Student: The target is the RNase III domain of ribonuclease 3 from Corynebacterium jeikeium: DHAPLLEAWGVDLPDDLLRLALTHRSFANENGHLPNNERLEFLGDAVLGLAVAEQLYRQFPERAESDISKMRSGVVNMYALADVARRLGMGDYILLGRGEMLTGGKDKHSILADSVESMLGAIYLHHG

The starting nanobody, numbered sequentially along its chain, is: EVQLVESGGGLVQAGGSLRLSCVASGIELSLFSNAWYRQPPGNERDWVATIIFSLPLYADSVKGRFTVSRDNAKNTLYLQMNSLEPEDTATYYCWDALNRIWGQGTLVTVSS

Structure prediction before any mutation:
Amino acid sequence: DHAPLLEAWGVDLPDDLLRLALTHRSFANENGHLPNNERLEFLGDAVLGLAVAEQLYRQFPERAESDISKMRSGVVNMYALADVARRLGMGDYILLGRGEMLTGGKDKHSILADSVESMLGAIYLHHG
Amino acid sequence: EVQLVESGGGLVQAGGSLRLSCVASGIELSLFSNAWYRQPPGNERDWVATIIFSLPLYADSVKGRFTVSRDNAKNTLYLQMNSLEPEDTATYYCWDALNRIWGQGTLVTVSS
């Protein structure tokens, strides 16, 4: 049941796209080499970067490029995204392989941050 | 206390415009996700627009007519509604994803 997660994000997504966004490569590999979320993460990284850069450009027209670049890095870094993911409880929704689960994968910064980006990729594809 | 307070609703003729505001108090609006929903009379709450990390998203029914924006310095989420239609009549609610709170709503009535 993904309804609480979608409510937390404030969007709606088709079930198949949401599941893809939550499918870590470790789970996919153990389950018949299903598609995984890496391509969505790739797309989401670009979406996030563009959206934040545009906001900073518009909001701080008097700041030098070096300043807004530093501000963007503070928002789109792995640790900031992992913090968002933890506050949303995303770790319980990410599909992980057994080994990854045993090493605490649902709490790893990289996996959590990547899931935020993959969700953004999915959201962008669906809502555009 | 922690709350989101919507304002700017009212009666407007079809084709008109309104700007809704949602001011957060007791919390700061996150940079993550804030949204507008609406509940038409006698119906369920429908999604209208969301802003996620500054990426605006819109329901098909409002694309091109509504604009969502957020000013974190003023702790305020906005919804600019243009070319209003009678079907836009609803109570509009503000949502903050990270703090998981709703506002009380503001009524918009669009007359033909």

None of these binders has been made or tested, so structures and binding effects alike are predictions.

Following S54W in CDR2, how does the binder compare with the starting design?

Tutor: It is predicted to bind better. Serine lies against the target's A51 and Q55 and hydrogen-bonds to Q55. Tryptophan gives up that bond and rests on V52 and Q55, while the binder's R100 loses a bond to the target's L88 backbone. Broader nonpolar contact with the helix may outweigh those losses. S54W enters the baseline.

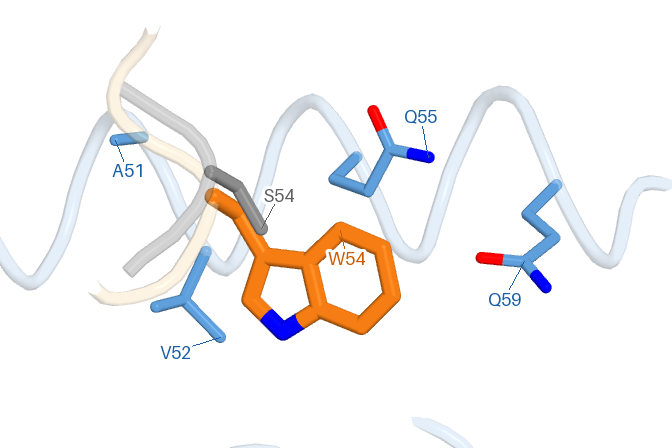
S54W near target A51, V52, Q55 and Q59, with the old side chain gray, the new one orange and target residues blue. Here and below, any dashes link polar atoms that lie close in one sampled model; a bond that most other predictions lack is treated as absent in the text.

Student: Does L57K, also in CDR2, favour or disfavour binding?

Tutor: The prediction is that it disfavours binding. Lysine keeps leucine's contacts with the target's I123 and H127 and adds a hydrogen bond to the G128 backbone, and the binder's I52 reaches I123. Those gains don't explain the decline, though a charge may sit poorly beside nonpolar I123. Leucine stays.

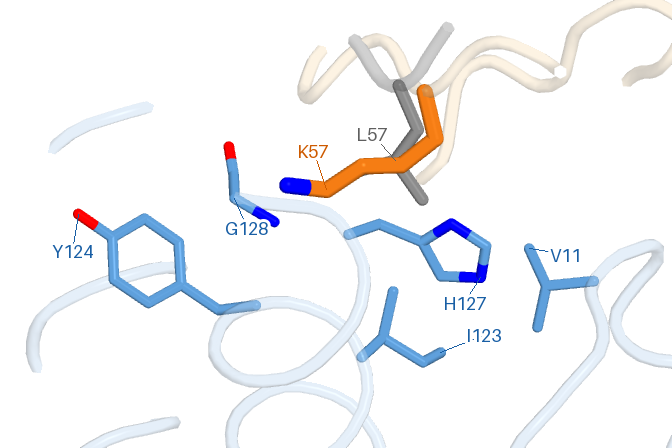
L57K beside target I123, H127 and G128.

Student: Can you tell me whether S33G in CDR1 improves or worsens binding?

Tutor: It worsens predicted binding greatly. Serine hydrogen-bonds to the backbone of the target's W9, and with glycine the binder cannot be placed reliably. Losing the hydroxyl and loosening the backbone could both contribute. We keep serine.

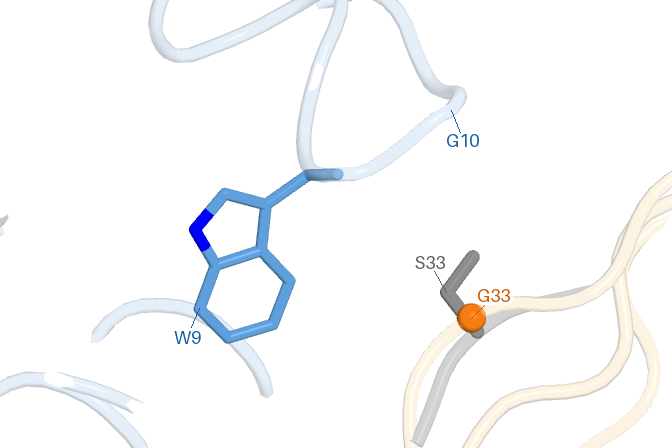
S33G laid onto the earlier pose, near target W9 and G10.

Student: What do L31I in CDR1 and R100F in CDR3 together mean for target engagement?

Tutor: Probably no change in predicted engagement. L31 rests on the target's V75, which isoleucine only grazes. R100 brushes the target's A8 and L88, and phenylalanine brushes A8 and R87. Both positions seem peripheral, and neither change is kept.

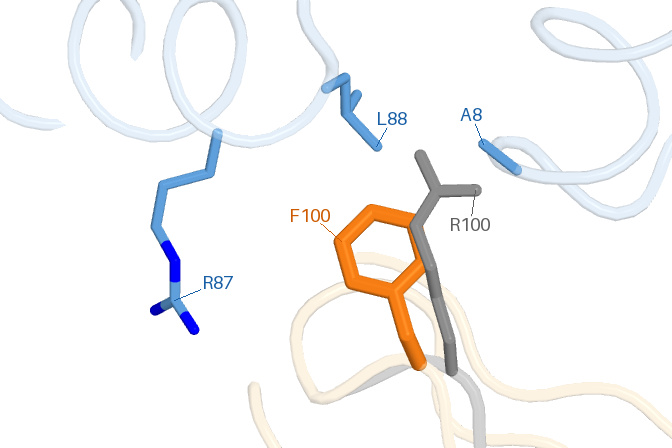
R100F near target A8, R87 and L88.

Student: How would you describe the impact of F53Y in CDR2?

Tutor: Strongly positive, by the prediction. Phenylalanine sits against the target's L48 and V84, whereas tyrosine keeps L48 and meets V75. The binder's L98 picks up V84, and its I52 leaves the target's W9. The ring may settle better among these nonpolar residues, but no hydrogen bond appears for the new hydroxyl, so the size of the gain is unexplained. F53Y joins S54W in the baseline.

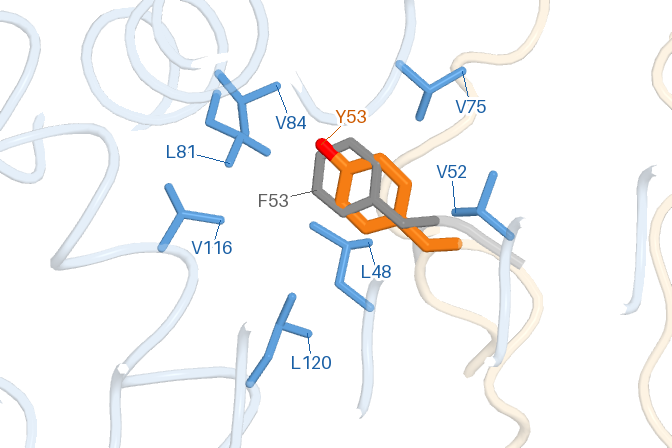
F53Y among target L48, V52, V75 and V84.

Student: How does L98Y in CDR3 alter recognition of the target?

Tutor: Modelled recognition worsens sharply. Leucine nestles against the target's V84, R87 and L88, with a hydrogen bond from its backbone to R87. Tyrosine bonds to D83 and R87 and still leans on R87, but loses V84 and L88. The binder's T50 also stops pressing on the target's G10. Polar bonds seem a poor trade for that nonpolar fit, so leucine remains.

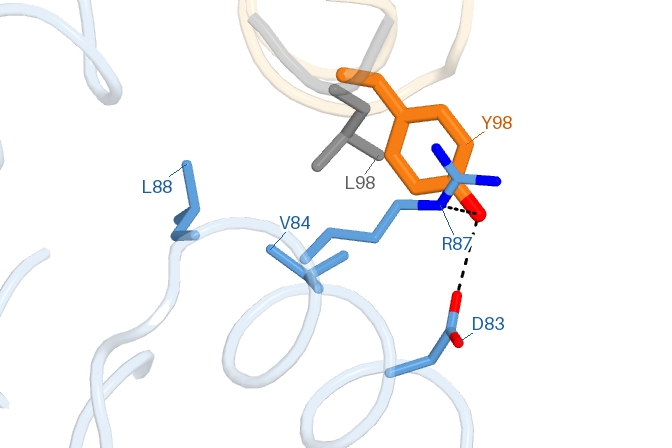
L98Y with target D83, V84, R87 and L88.

Student: With F32H in CDR1 and L98I, how does the binder compare with the baseline?

Tutor: It is expected to bind far worse, and no dependable pose emerges. F32 normally covers the target's W9, V84 and L88, the last two shared with L98. Histidine is more polar and isoleucine branches nearer the backbone, so either could spoil that cluster. Both are dropped.

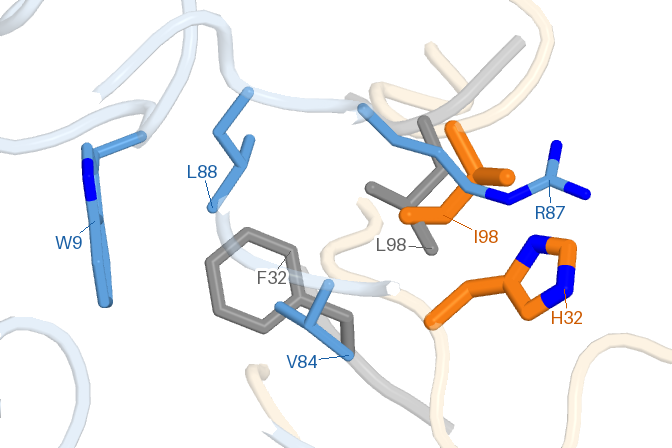
F32H and L98I around target W9, V84, R87 and L88.

Student: Do I52W and Y53N together favour or disfavour binding?

Tutor: They heavily disfavour predicted binding, leaving the pose uncertain. In the baseline, I52 touches the target's L120, and Y53 touches L48 and V75. Tryptophan might crowd the site, and asparagine removes a ring from nonpolar surroundings. This round cannot separate the two, and we keep neither.

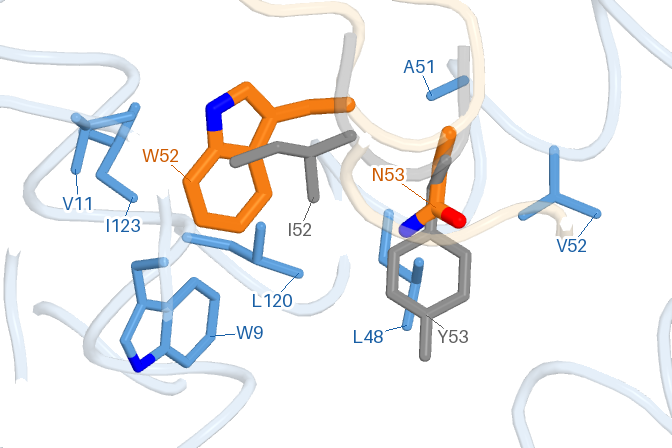
I52W and Y53N near target W9, L48, V52 and L120.

Student: Does pairing F32Y with T50D in CDR2 improve or worsen binding?

Tutor: It worsens the computed binding severely, with no trustworthy placement. Tyrosine brings a hydroxyl to where F32 meets the target's W9, V84 and L88. Aspartate puts a charge where T50 lies against the target's G10 and bonds to its backbone. Either could be costly to bury, so the baseline stands.

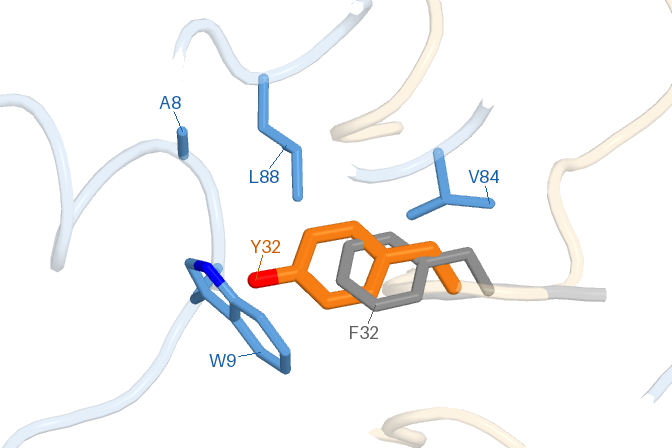
F32Y laid onto the earlier pose, near target W9, V84 and L88.

Student: What would you predict for engagement after P56K in CDR2?

Tutor: Probably no change. Neither proline nor lysine makes lasting contact with the target, which may be why the swap matters so little. Proline stays.

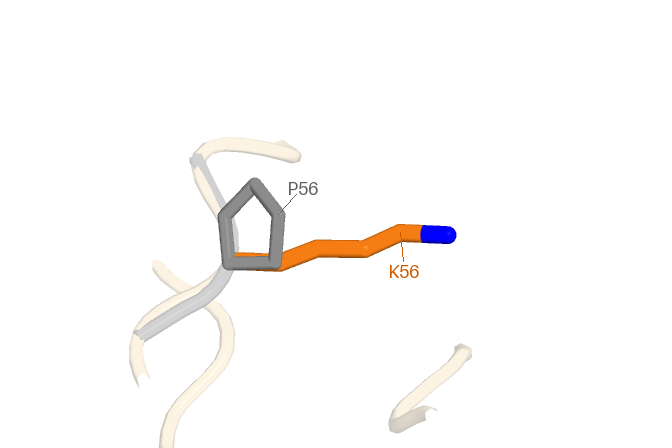
P56K, with no target residue close enough to be drawn.

Student: And the impact of Y58S, in the same loop?

Tutor: Negligible, the prediction suggests. Tyrosine only skims the target's H127, and serine has no stable contact, so there seems little to lose. The baseline is unchanged.

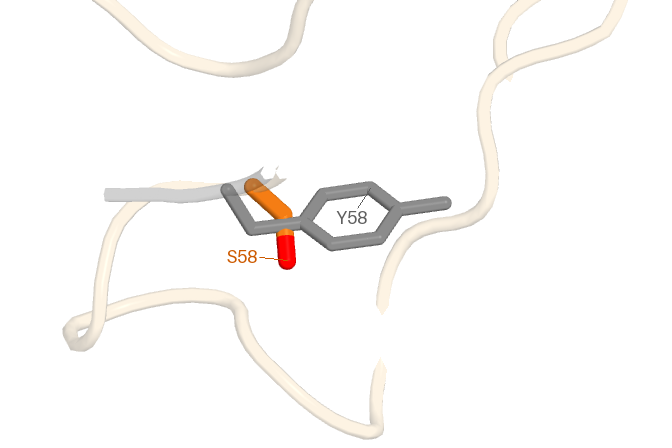
Y58S, with no target residue near enough to show.

Student: How do S33R and L98I together alter recognition?

Tutor: Predicted recognition becomes much worse, and the binder finds no convincing pose. Arginine is bulky for the spot where serine bonds to the target's W9 backbone, and isoleucine may disturb the fit against V84, R87 and L88. Since L98I never appears alone, its share is unknown. Neither carries forward.

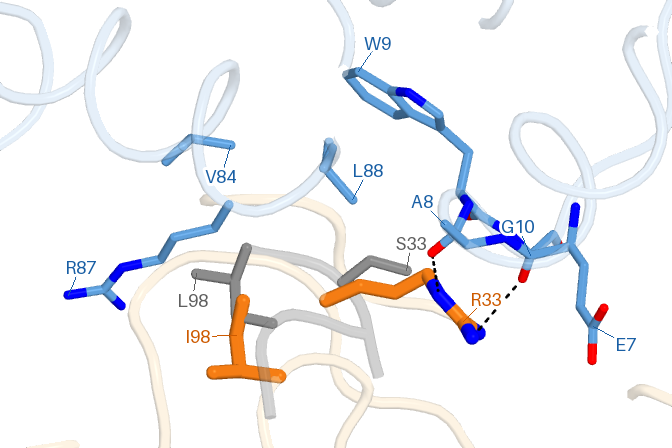
S33R and L98I near target W9, G10, V84, R87 and L88.

Student: Following Y53K, how does the binder compare with the baseline?

Tutor: It is predicted to bind far worse. Tyrosine's ring lies against the target's L48 and V75, while the lysine variant cannot be positioned with confidence. A flexible, charged side chain is presumably a poor substitute in this hydrophobic patch. Tyrosine is retained.

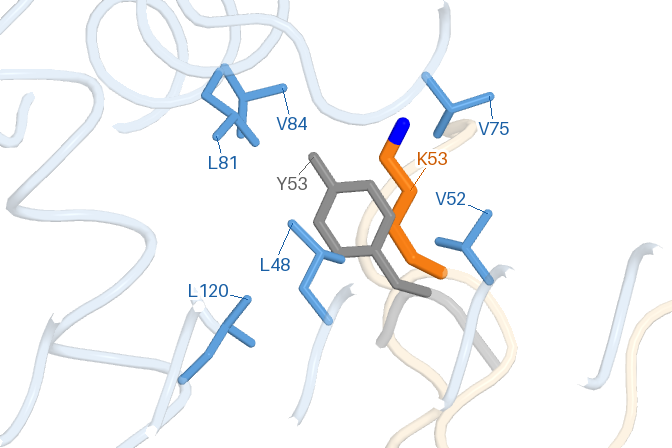
Y53K among target L48, V52, V75 and V84.

Student: Does L98R favour or disfavour binding?

Tutor: It disfavours binding in the model. Arginine loses leucine's hold on the target's V84 and L88 and only grazes R87, whose like charge may repel it. The binder shifts, and its I52 gains the target's W9, V11 and I123. However, its L31 leaves V75, and its framework W47 loses both H127 and a bond to the G10 backbone. As with tyrosine here, lost nonpolar contact may be the cost. We keep leucine.

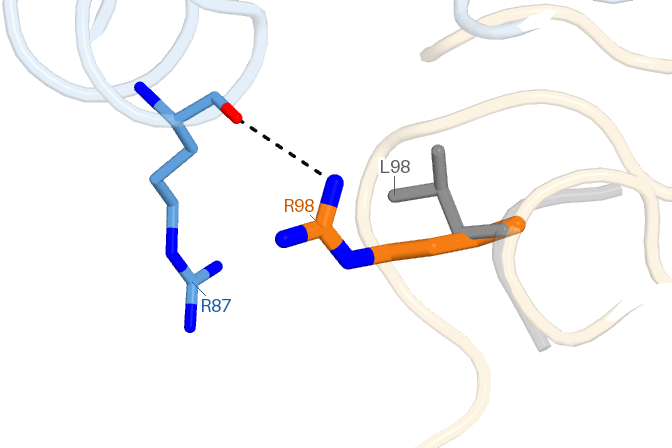
L98R beside target R87, with the old binder laid onto the new pose.

Student: Does A97F in CDR3 improve or worsen binding?

Tutor: It worsens predicted binding a great deal. Alanine just touches the target's A8, while phenylalanine presses on G10 in the adjoining loop. The binder's W47 loses its bond to the G10 backbone and its contact with H127, and its W95 loses a bond to the target's E7 backbone. The ring seems to wedge those contacts apart, so it is not kept.

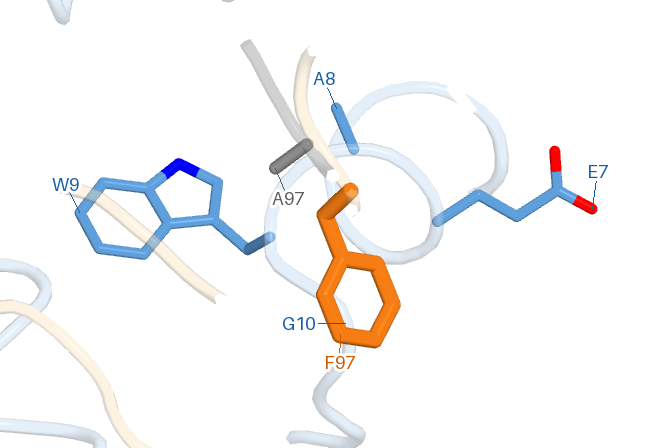
A97F near target E7, A8, W9 and G10.

Student: What is the consequence of W54S with A97S for engagement?

Tutor: Probably stronger predicted engagement. Tryptophan rested on the target's V52 and Q55. The restored serine lies against A51, E54 and Q55, bonding to E54 and the A51 backbone. S97 turns alanine's light touch on the target's A8 into a hydrogen bond to its backbone. The binder's Y53 adds the target's A51 and V52, and W47 adds D12, although L31 loses V75 and L98 loses V84.

Tryptophan beat serine earlier, when 53 was phenylalanine and 97 alanine, so the preference at 54 may depend on context, or S97 may supply the gain. Neither change can be credited alone, and both are kept.

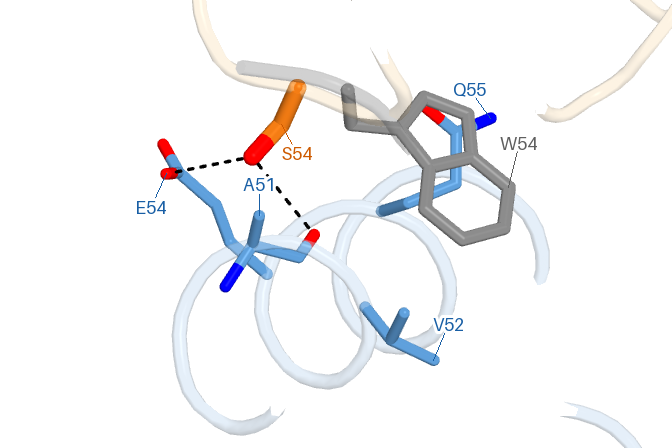
W54S beside target A51, V52, E54 and Q55.

Student: Which design comes out best overall?

Tutor: That one, which differs from the start only by F53Y and A97S. It has a confidently modelled interface and is predicted to bind far better. Its sequence is: EVQLVESGGGLVQAGGSLRLSCVASGIELSLFSNAWYRQPPGNERDWVATIIYSLPLYADSVKGRFTVSRDNAKNTLYLQMNSLEPEDTATYYCWDSLNRIWGQGTLVTVSS

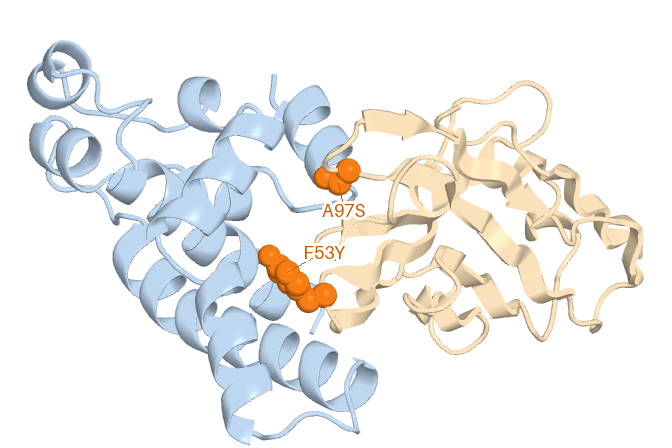
The final complex, with the target pale blue, the binder pale orange and side chains that differ from the start as orange spheres.

Student: So what does this target want from a binder?

Tutor: The predictions favour nonpolar side chains fitted against its helices. That means an aromatic ring at binder position 53, with tyrosine preferred, against the target's L48, A51, V52 and V75. It also means leucine at 98 against R87 and L88, and leucine at 57 against I123 and H127. The binder's F32 and I52 both meet the target's W9, though they were only changed alongside other positions.

They also favour hydrogen bonds to the target's backbone from E7 to G10, made by the binder's small polar S33, T50 and S97 and by its W47 and W95. Position 54 can take serine or tryptophan depending on context, while 56 and 58, and probably 31 and 100, look tolerant.

They disfavour positive charge at 53, 57 or 98, glycine at 33, and large rings at 97 or 98. An added hydrogen bond does not guarantee better predicted binding, especially when it displaces a nonpolar contact.